# An antibody Fv against the UPF0246 protein Cphy_1568

A loop proline, flanked by leucines, marks a hydrophobic patch on Cphy_1568, a UPF0246 protein from Lachnoclostridium phytofermentans. Beside it, a second loop offers glutamates and open backbone groups. The binder for this site is an antibody Fv. Nothing here was measured in a laboratory: the structures and the verdict on each mutation are all computed.

Target sequence: MRIIISPAKKMVENIEALPVCGEPSFIDQTNQLLTYLKSLSYEEAKEIWNCNDQLATMNFERIASMNLKTKLTPAILSYQGIQYQYMAPEVLEKDQLEYIQEHLYILSGFYGILKPLDGVTAYRLEMQAKVNLSDKKDLYEFWGSLLYNKLREETDFILNLASKEYSKCIERYVTEDVRLVTCVFGERKGEKVIEKGTYAKMARGEMVRYMAEHKISTMSEVKKFDRLDFSYDENLSNETKLVFLKGESNVRDRK

Starting Fv: VH: EVQLLESGGGLVQPGGSLRLSCAASGFTFSSYSMSWVRQAPGKGLEWVSYISGSGGYTYYADSVKGRFTISRDNSKNTLYLQMNSLRAEDTAVYYCAKRGYSWGYYFDYWGQGTLVTVSS VL: NFMLTQPHSVSESPGKTVTISCTRSSGSIARNYVQWYQQRPGSSPTTVIYEDNQRPSGVPDRFSGSIDSSSNSASLTISGLKTEDEADYYCQSYDSSNHYVFGGGTKLTVL

Modelled complex:
């Protein structure tokens, strides 16, 4: 089993001084993207980053001085956001670190796919960015089947905790011999399940932590997740989708 | 040279309060998790509290939860321990300890300690 | 939710070898790294072993650490004992529930 998660837009360097334990698998492709980004004018880069001038200026200077082999931070510590806060990677035990290094992959528009302790430098490039690379119209075409093929070498069972923007890189290539199962975290609203992005990110991070703490390897164990007042709902779930509902009312107990 | 200098210890009555400080130098303070570790007279080492480099994560020993608050000021390179509702069993030398460059959760540098005595 | 148990005291002659044990009460000793600290009388602790068997810079190679999964224990071994090695020694590990856990300490006497 392998687990995929999204990156975050916000990244820091060396906020927690802990050792790097690997190199990104697709560093050559990352070098191609870096060369492309360095070739852009400020206005072209700002459009790709889809941000204000303050962020665009910071990222433009960052790209100009970037070296992919220096000032490296473990990927799981470099990404900042609610998902990573709820994983709390700086306080994982040795056996939990071993679990995530074996089972967890972080998807990235810039690096493609990362092990948690791969050394990264801070960047801004979302998978949906409008890039034009050697007749590739976007990053989905640029990465092609590379990310899926990397996962397929190691597993025929993928647990998807990533957002749709990132999981599309994998979902496009899944064949009948591979099981991809998506976890959905939401609230019941009538007959529909509504995902609130903040709570979904909290739950995805907490699910990674839960799995690492219990060394989870089966879907039946994943279904037992009950943190942050979520519980598995069998009726809304199927063989490719595990639905977890947040409990907020005693009225639910009467059903 | 890494230096950790604790201060703020002293004699206090049960139920009283103290604030300990630890001045840090010789390393990038904000990049390292810090802890307080105490040692009662003639006894062993007991971990008290932890704070992450950013200050975003804090943990406490069960014996001090709800009474002690760890904090840090990264602009002043200073670690703090606010101790409230002090008890006789809190009597100890309190050490400031720096997490080492390792996933192994060890302390690579310790301060000299500051004595807290809780007695009526 | 575990304890680390050390002998209260050990003694040995200068030039000899001593081993101090550290036994974990529940869960595997290999679940997390074990550290060792030396504390001389009147002084703060210093690290002599981290990550089971690594020595900080400046710690002599006569200090070594090991793990024995069959006895669920860690050991600190000091060869070529010197009178300056007379100190209290603490093992330490980590648990995500209790965080830092120290052993009770071992007083080493060099006769």
């Amino acid at each position: 089993m392998r687990i995929i998660i999204s990156p975050a837009k916000k990244m820091v360097e060396n906020i927690e001084a802990l050792p790097v334990c690997g190199e990104p698998s697709f560093i050559d492709q990352t070098n191609q993207l870096l060369t492309y980004l360095k070739s852009l004018s400020y206005e072209e880069a700002k459009e790709i980053w889809n941000c204000n001038d303050q962020l665009a200026t910071m990222n433009f200077e960052r790209i100009a001085s970037m070296n992919l082999k220096t000032k490296l931070t473990p990927a799981i510590l470099s990404y900042q956001g609610i998902q990573y806060q709820y994983m709390a990677p700086e306080v994982l035990e040795k056996d939990q670190l071993e679990y995530i290094q074996e089972h967890l992959y972080i998807l990235s528009g810039f690096y493609g796919i990362l092990k948690p302790l791969d050394g990264v430098t801070a960047y801004r490039l979302e998978m949906q960015a409008k890039v034009n690379l050697s007749d590739k119209k976007d990053l989905y075409e640029f990465w092609g089947s590379l990310l899926y093929n990397k996962l397929r070498e190691e597993t025929d069972f993928i647990l998807n905790l990533a957002s749709k923007e990132y999981s599309k890189c994998i979902e496009r290539y899944v064949t009948e011999d591979v099981r991809l199962v998506t976890c959905v975290f939401g609230e019941r609203k009538g007959e529909k399940v509504i995902e609130k992005g903040t709570y979904a990110k909290m739950a995805r991070g907490e699910m990674v932590r839960y799995m690492a703490e219990h060394k989870i390897s089966t879907m039946s164990e994943v279904k037992k997740f009950d943190r942050l007042d979520f519980s598995y709902d069998e009726n809304l779930s199927n063989e490719t989708k595990l639905v977890f509902l947040k409990g907020e009312s005693n009225v639910r107990d009467r059903k | 040279e890494v230096q950790l200098l604790e201060s703020g210890g002293g004699l206090v009555q049960p139920g009283g309060s103290l604030r300990l400080s630890c001045a840090a130098s010789g390393f990038t303070f904000s990049s390292y998790s810090m802890s307080w570790v105490r040692q009662a007279p003639g006894k062993g080492l007991e971990w008290v509290s932890y704070i992450s480099g950013s200050g975003g994560y804090t943990y406490y020993a069960d014996s001090v939860k709800g009474r002690f608050t760890i904090s840090r000021d990264n602009s002043k390179n200073t670690l703090y321990l606010q101790m409230n509702s002090l008890r006789a069993e809190d009597t100890a030398v309190y050490y400031c300890a720096k997490r080492g460059y390792s996933w192994g959760y060890y302390f690579d540098y310790w301060g000299q300690g500051t004595l807290v005595t809780v007695s009526s | 939710n575990f304890m680390l148990t050390q002998p209260h005291s050990v003694s040995e002659s200068p030039g000899k070898t001593v081993t101090i044990s550290c036994t974990r009460s529940s869960g595997s000793i290999a679940r997390n790294y074990v550290q060792w600290y030396q504390q001389r009388p009147g002084s703060s602790p210093t690290t002599v072993i981290y990550e089971d068997n690594q020595r900080p810079s400046g710690v002599p190679d006569r200090f070594s650490g090991s793990i024995d999964s069959s006895s669920n224990s860690a050991s600190l071994t000091i060869s070529g004992l010197k009178t300056e090695d007379e100190a209290d020694y603490y093992c330490q590990s980590y648990d995500s529930s209790n965080h830092y856990v120290f052993g009770g300490g071992t007083k080493l006497t060099v006769l």

Numbering runs sequentially along each chain, without an antibody scheme, and binder residues are labelled heavy or light. Initially, heavy W103 in CDR-H3 lies against that proline, target P19, and its neighbours L18, P74, L77, L97 and L117. CDR-H1 and CDR-H2 meet target N14 to A17, while the light chain covers target E93 to D95. Each step mutates the baseline, the best design so far.

## 1. Heavy Y105F

Heavy Y105F, in CDR-H3, brings a large predicted loss and is discarded. The tyrosine rests on target V91 and L92 and hydrogen-bonds to the target backbone from E90 to L92. Phenylalanine keeps the ring but lacks the hydroxyl, and the complex can no longer be modelled reliably. The starting interface therefore appears to depend on that polar anchor.

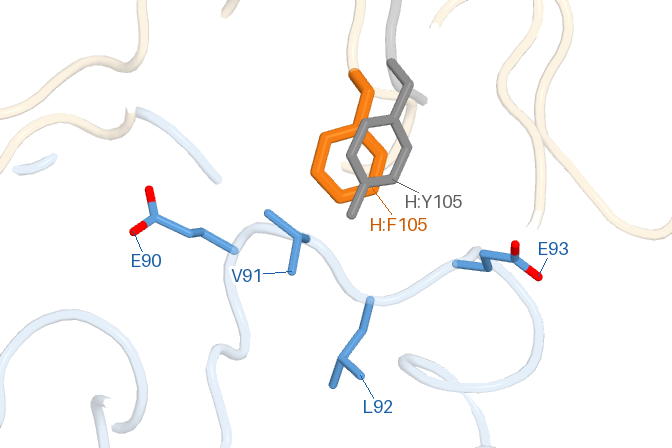
Heavy Y105F beside target E90 to E93, with the old side chain gray, the new one orange and target residues blue. Here and below, any dashes link polar atoms that lie close in one sampled model; some don't hold up in repeat predictions, and the text doesn't count them.

## 2. Heavy T28R and G104R

With heavy T28R in CDR-H1 and G104R in CDR-H3, the modelled interface deteriorates sharply, and the baseline stands. Neither original residue touches the target consistently, and the mutant's placement is uncertain, so contacts offer no explanation. Arginine in place of glycine may crowd CDR-H3, but the two mutations cannot be separated.

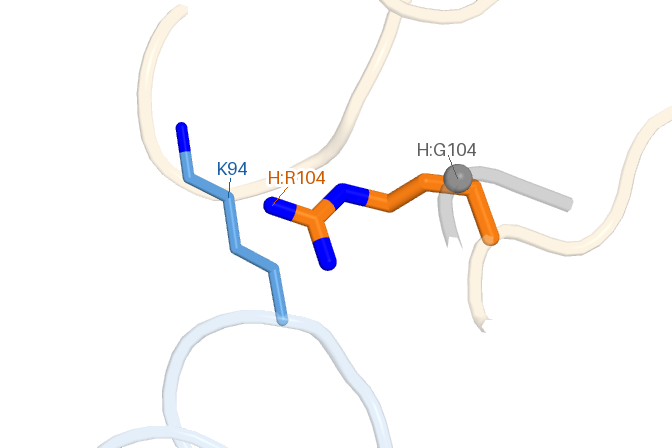
Heavy G104R with target K94.

## 3. Heavy Y57W

Heavy Y57W, in CDR-H2, is predicted to be severely damaging and is dropped. The tyrosine lies against target Q85, A88 and E90 and hydrogen-bonds to the Q85 backbone. With tryptophan, no dependable arrangement emerges. Its broad, rigid ring may be unable to fit here while presenting a polar group to the target.

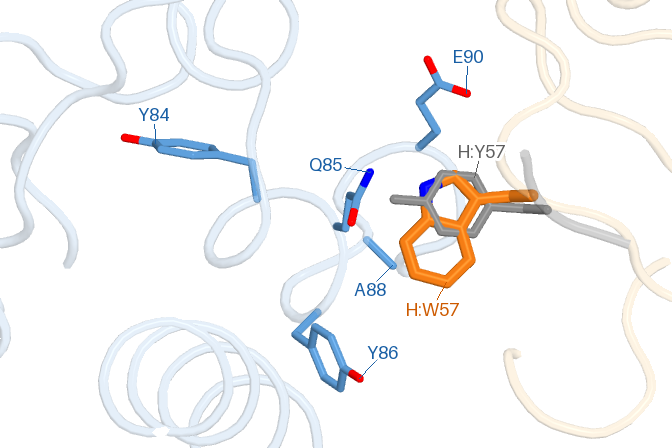
Heavy Y57W with target Y84, Q85, Y86, A88 and E90.

## 4. Heavy T28R and S33Y

Pairing heavy T28R with S33Y in CDR-H1 gives a large predicted loss, and neither is kept. The small serine hydrogen-bonds to target E16, whereas the mutant has no trustworthy position on the target. Tyrosine may be too bulky for that space, although heavy T28R could also be responsible.

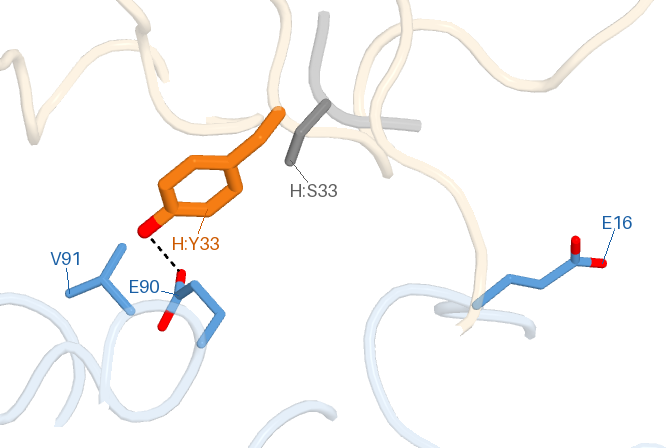
Heavy S33Y with target E16, E90 and V91.

## 5. Heavy T28K, Y57R, Y101R, G104Y and Y105F

When heavy T28K, Y57R, Y101R, G104Y and Y105F enter together, the modelled interface improves, giving a new baseline.

Heavy R57 preserves the hydrogen bond to the target Q85 backbone and adds a salt bridge to E90, which tyrosine cannot make. Heavy Y104 reaches target K94 and L97, where glycine made no lasting contact. Heavy R101 stays against target A17 and P19 but leaves L18, and heavy K28 remains unengaged. Elsewhere, target K94 loses its salt bridge to light D52 and gains a hydrogen bond to the light A30 backbone.

Heavy F105 retains only its contact with target V91. The new interactions may compensate for a mutation that was damaging alone, but no single change can claim the gain.

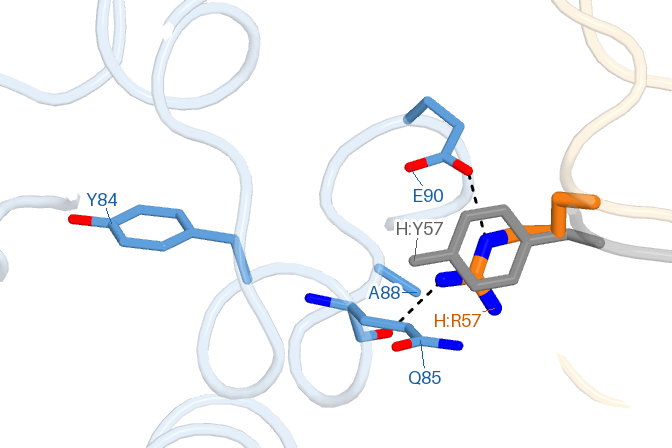
Heavy Y57R with target Y84, Q85, A88 and E90.

## 6. Light Q54E, R55K and N98R

Light Q54E and R55K in CDR-L2, with N98R in CDR-L3, are predicted to be tolerated without benefit, so the baseline is unchanged. None of these positions engages the target steadily before or after, which may explain why altering the charges matters little. Heavy R101 gains contact with target E16, while heavy S31 and Y32 release target A17.

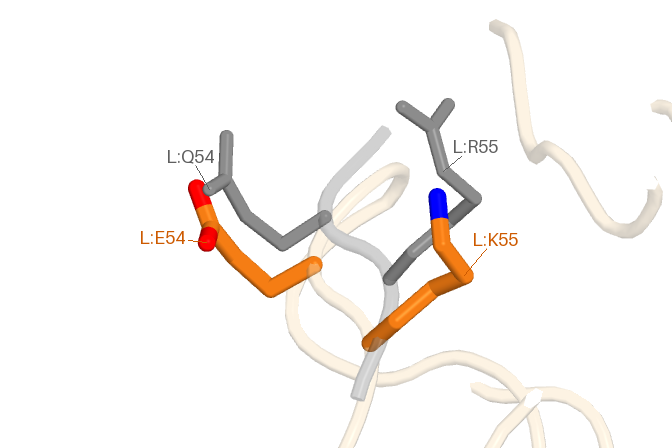
Light Q54E and R55K, with no target residue near enough to be drawn.

## 7. Heavy W103M, light Y94W and D95M

Heavy W103M, joined by light Y94W and D95M in CDR-L3, produces a large predicted loss and the set is rejected. The mutant cannot be placed with confidence. Methionine probably cannot cover the patch around target P19 as the broad tryptophan does. However, light Y94, which only grazes target V91 and E93, is enlarged too, so the cause is unresolved. Any relief of repulsion between light D95 and target E93 is insufficient.

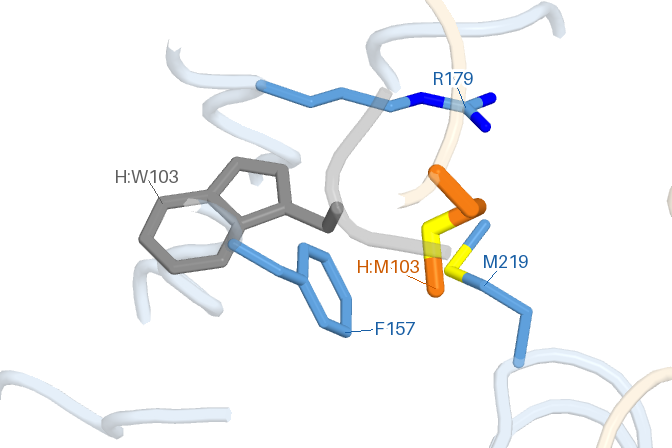
Heavy W103M with target F157, R179 and M219, the old binder superimposed on the new pose.

## 8. Light A30D, R55K and N98R

With light A30D, R55K and N98R, the modelled interface probably deteriorates, and the baseline holds. In CDR-L1, light D30 keeps the backbone hydrogen bond to target K94, but neighbouring light R31 loses a salt bridge to target D95. Light K55 stays out of contact. Light R98 now touches target V91 and approaches target R209. Either the lost bridge or this meeting of positive charges could be unfavourable.

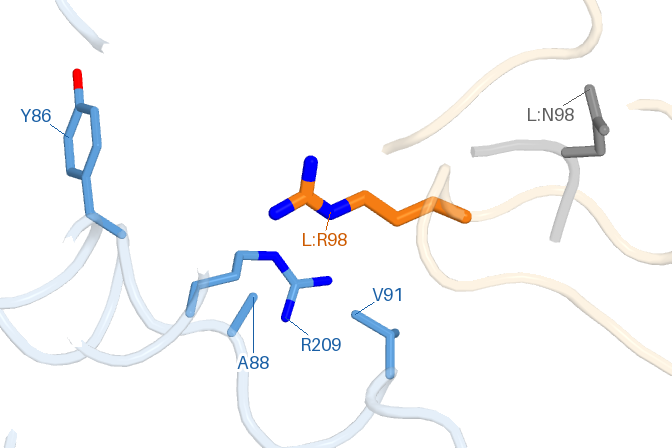
Light N98R with target Y86, A88, V91 and R209, the old binder overlaid on the new pose.

## 9. Heavy R101Y and light Y100V

Heavy R101Y, with light Y100V in CDR-L3, is predicted to be damaging, and neither is adopted. The restored tyrosine regains target L18 alongside A17 and P19, but heavy Y59 and F105 both lose target V91. Light position 100 has no persistent target contact in either form, so any effect it has is presumably indirect. Either mutation might shift the loops around target V91.

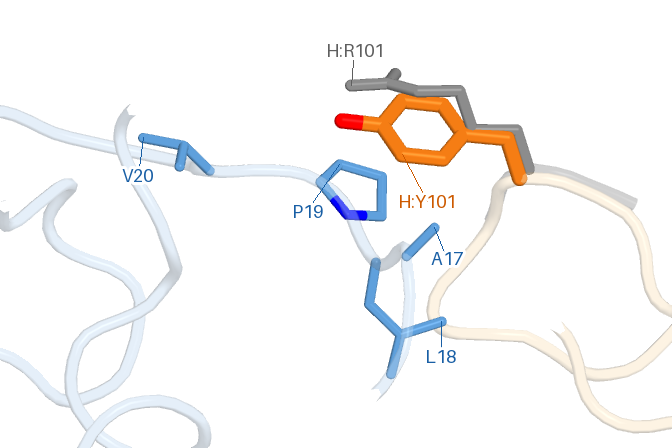
Heavy R101Y with target A17, L18, P19 and V20.

## 10. Heavy K28T

The reversion heavy K28T yields a predicted gain and enters the baseline. Lysine had no stable partner, whereas threonine hydrogen-bonds to target E16. Heavy Y32 also engages that glutamate, and heavy S31 trades a bond with target A17 for one with N14. A short polar side chain seems to seat CDR-H1 better than a long positive one, even near an acid.

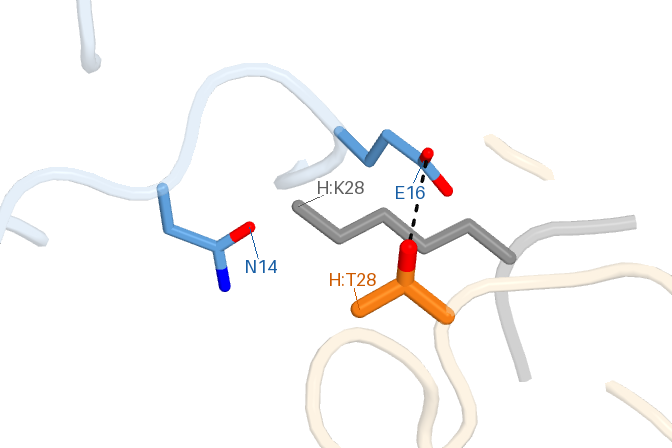
Heavy K28T with target N14 and E16.

## 11. Heavy G56S and light N98K

Heavy G56S in CDR-H2 and light N98K give a probable predicted loss and are set aside. Neither position holds the target before or after. Elsewhere, heavy Y32 loses target E16, and light R31 loses a salt bridge to target E93. The contacts do not show how the mutations cause these shifts.

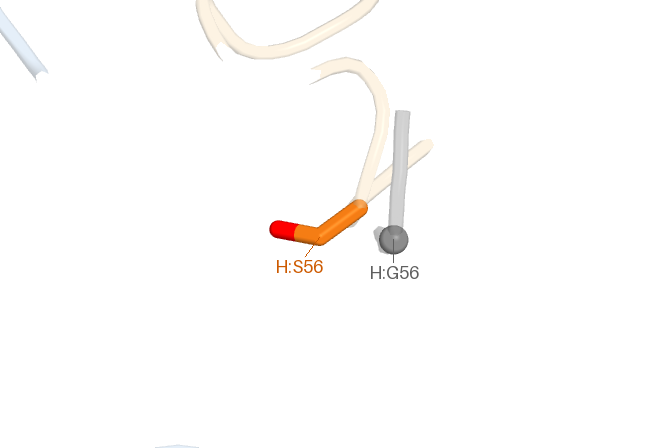
Heavy G56S, with no target residue within drawing distance.

## 12. Heavy R101Y and light N98R

Under heavy R101Y and light N98R, the modelled interface deteriorates greatly, leaving the baseline in place. In that baseline, heavy R101 hydrogen-bonds to the target backbone from I15 to A17 and lies against E16 and P19, while light N98 is unengaged. The mutant gives no reliable complex. Tyrosine may fail to replace those bonds, or may fit poorly alongside heavy Y104.

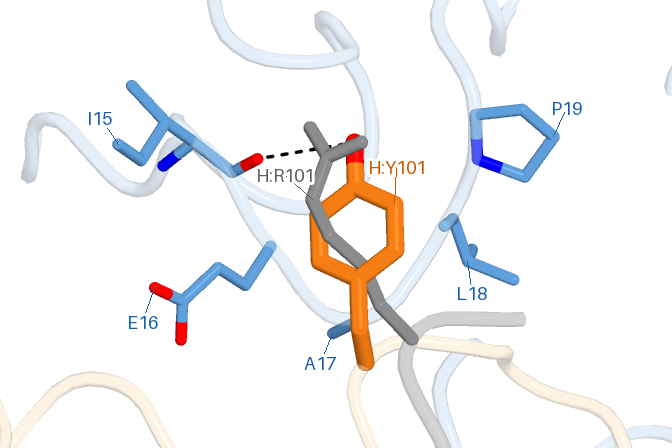
Heavy R101Y with target I15 to P19.

## 13. Heavy R101Y and Y104A, light N98R

The combination of heavy R101Y, heavy Y104A and light N98R is predicted to be advantageous and becomes the baseline. Heavy Y101 lies along target A17, L18 and P19 in place of arginine's backbone bonds. Heavy A104 gives up target K94 and L97, and light R98 has no steady partner. Heavy S31 recovers its original bonds, and the heavy G53 backbone bonds to target E16 as heavy T28 lets go.

Only heavy position 104 distinguishes this design from that of step 12, so alanine accounts for the difference between them. A plausible reading is that heavy Y101 needs a small residue there to settle properly, which also fits steps 2 and 9.

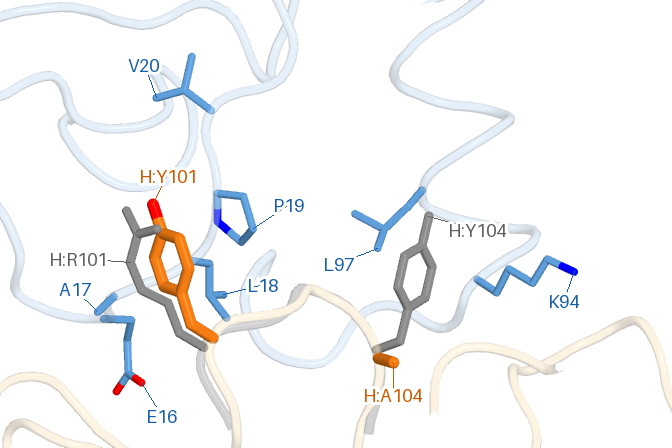
Heavy R101Y and Y104A with target E16 to V20, K94 and L97.

## 14. Heavy S52L, light A30Y and D95Y

Heavy S52L in CDR-H2, with light A30Y and D95Y, causes a large predicted loss, and none is retained. Beforehand, heavy S52 just brushes target E16, light A30 skims target K94, and light D95 sits near target E93. Afterwards, the Fv's position is uncertain. Each mutation adds bulk close to the target, so crowding is plausible, though its source cannot be singled out.

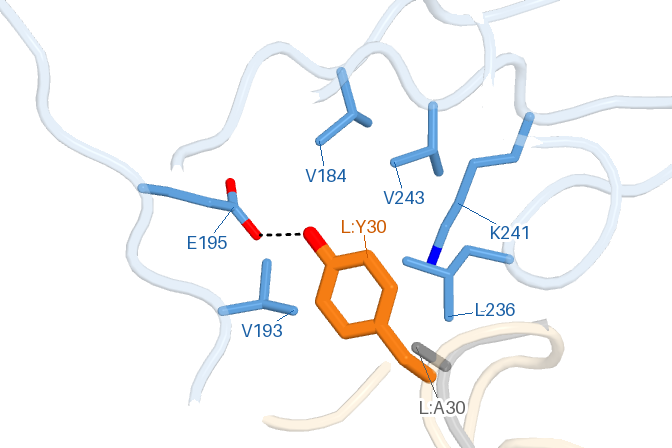
Light A30Y with target V184, V193, E195, L236, K241 and V243, the old binder superimposed on the new pose.

## What the target asks of a binder

The best design comes from step 13, with a large predicted gain over the start and a confidently modelled interface. It carries heavy Y57R, G104A and Y105F and light N98R.

Final Fv: VH: EVQLLESGGGLVQPGGSLRLSCAASGFTFSSYSMSWVRQAPGKGLEWVSYISGSGGRTYYADSVKGRFTISRDNSKNTLYLQMNSLRAEDTAVYYCAKRGYSWAFYFDYWGQGTLVTVSS VL: NFMLTQPHSVSESPGKTVTISCTRSSGSIARNYVQWYQQRPGSSPTTVIYEDNQRPSGVPDRFSGSIDSSSNSASLTISGLKTEDEADYYCQSYDSSRHYVFGGGTKLTVL

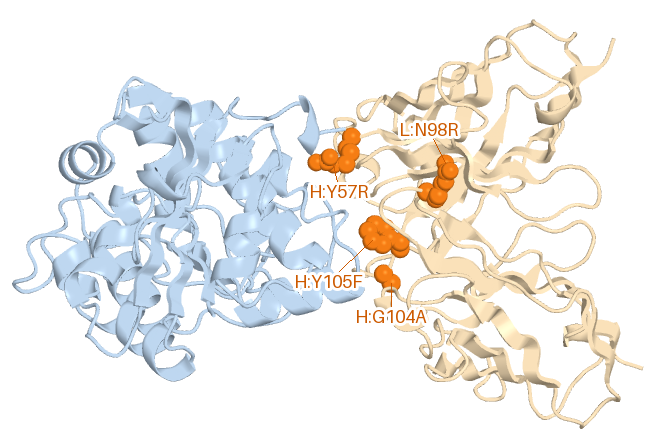
The whole final complex, with the target pale blue, the binder pale orange and side chains that differ from the start as orange spheres.

The predictions favor aromatic cover around target P19, supplied by heavy W103 and Y101, with a small residue at heavy 104 when that tyrosine is present. Target E90 suits a long positive side chain at heavy 57, while heavy R99 bonds to its backbone. Target V91 takes a ring at heavy 105, although dropping the hydroxyl there is tolerated only alongside other mutations.

Around this core, the modelled interface uses small residues, heavy S31 and G53, to hydrogen-bond along target N14 to A17. Polar light N32 and S96 meet target E93, light Y33 and D52 hold target K94 by packing and charge, and light R31 lies against target D95.

The predictions disfavor tryptophan at heavy 57, lysine in place of threonine at heavy 28, and tyrosines at both heavy 101 and 104. Less certainly, because the mutations came in groups, they also argue against replacing heavy W103 or adding bulk where small residues already approach the target.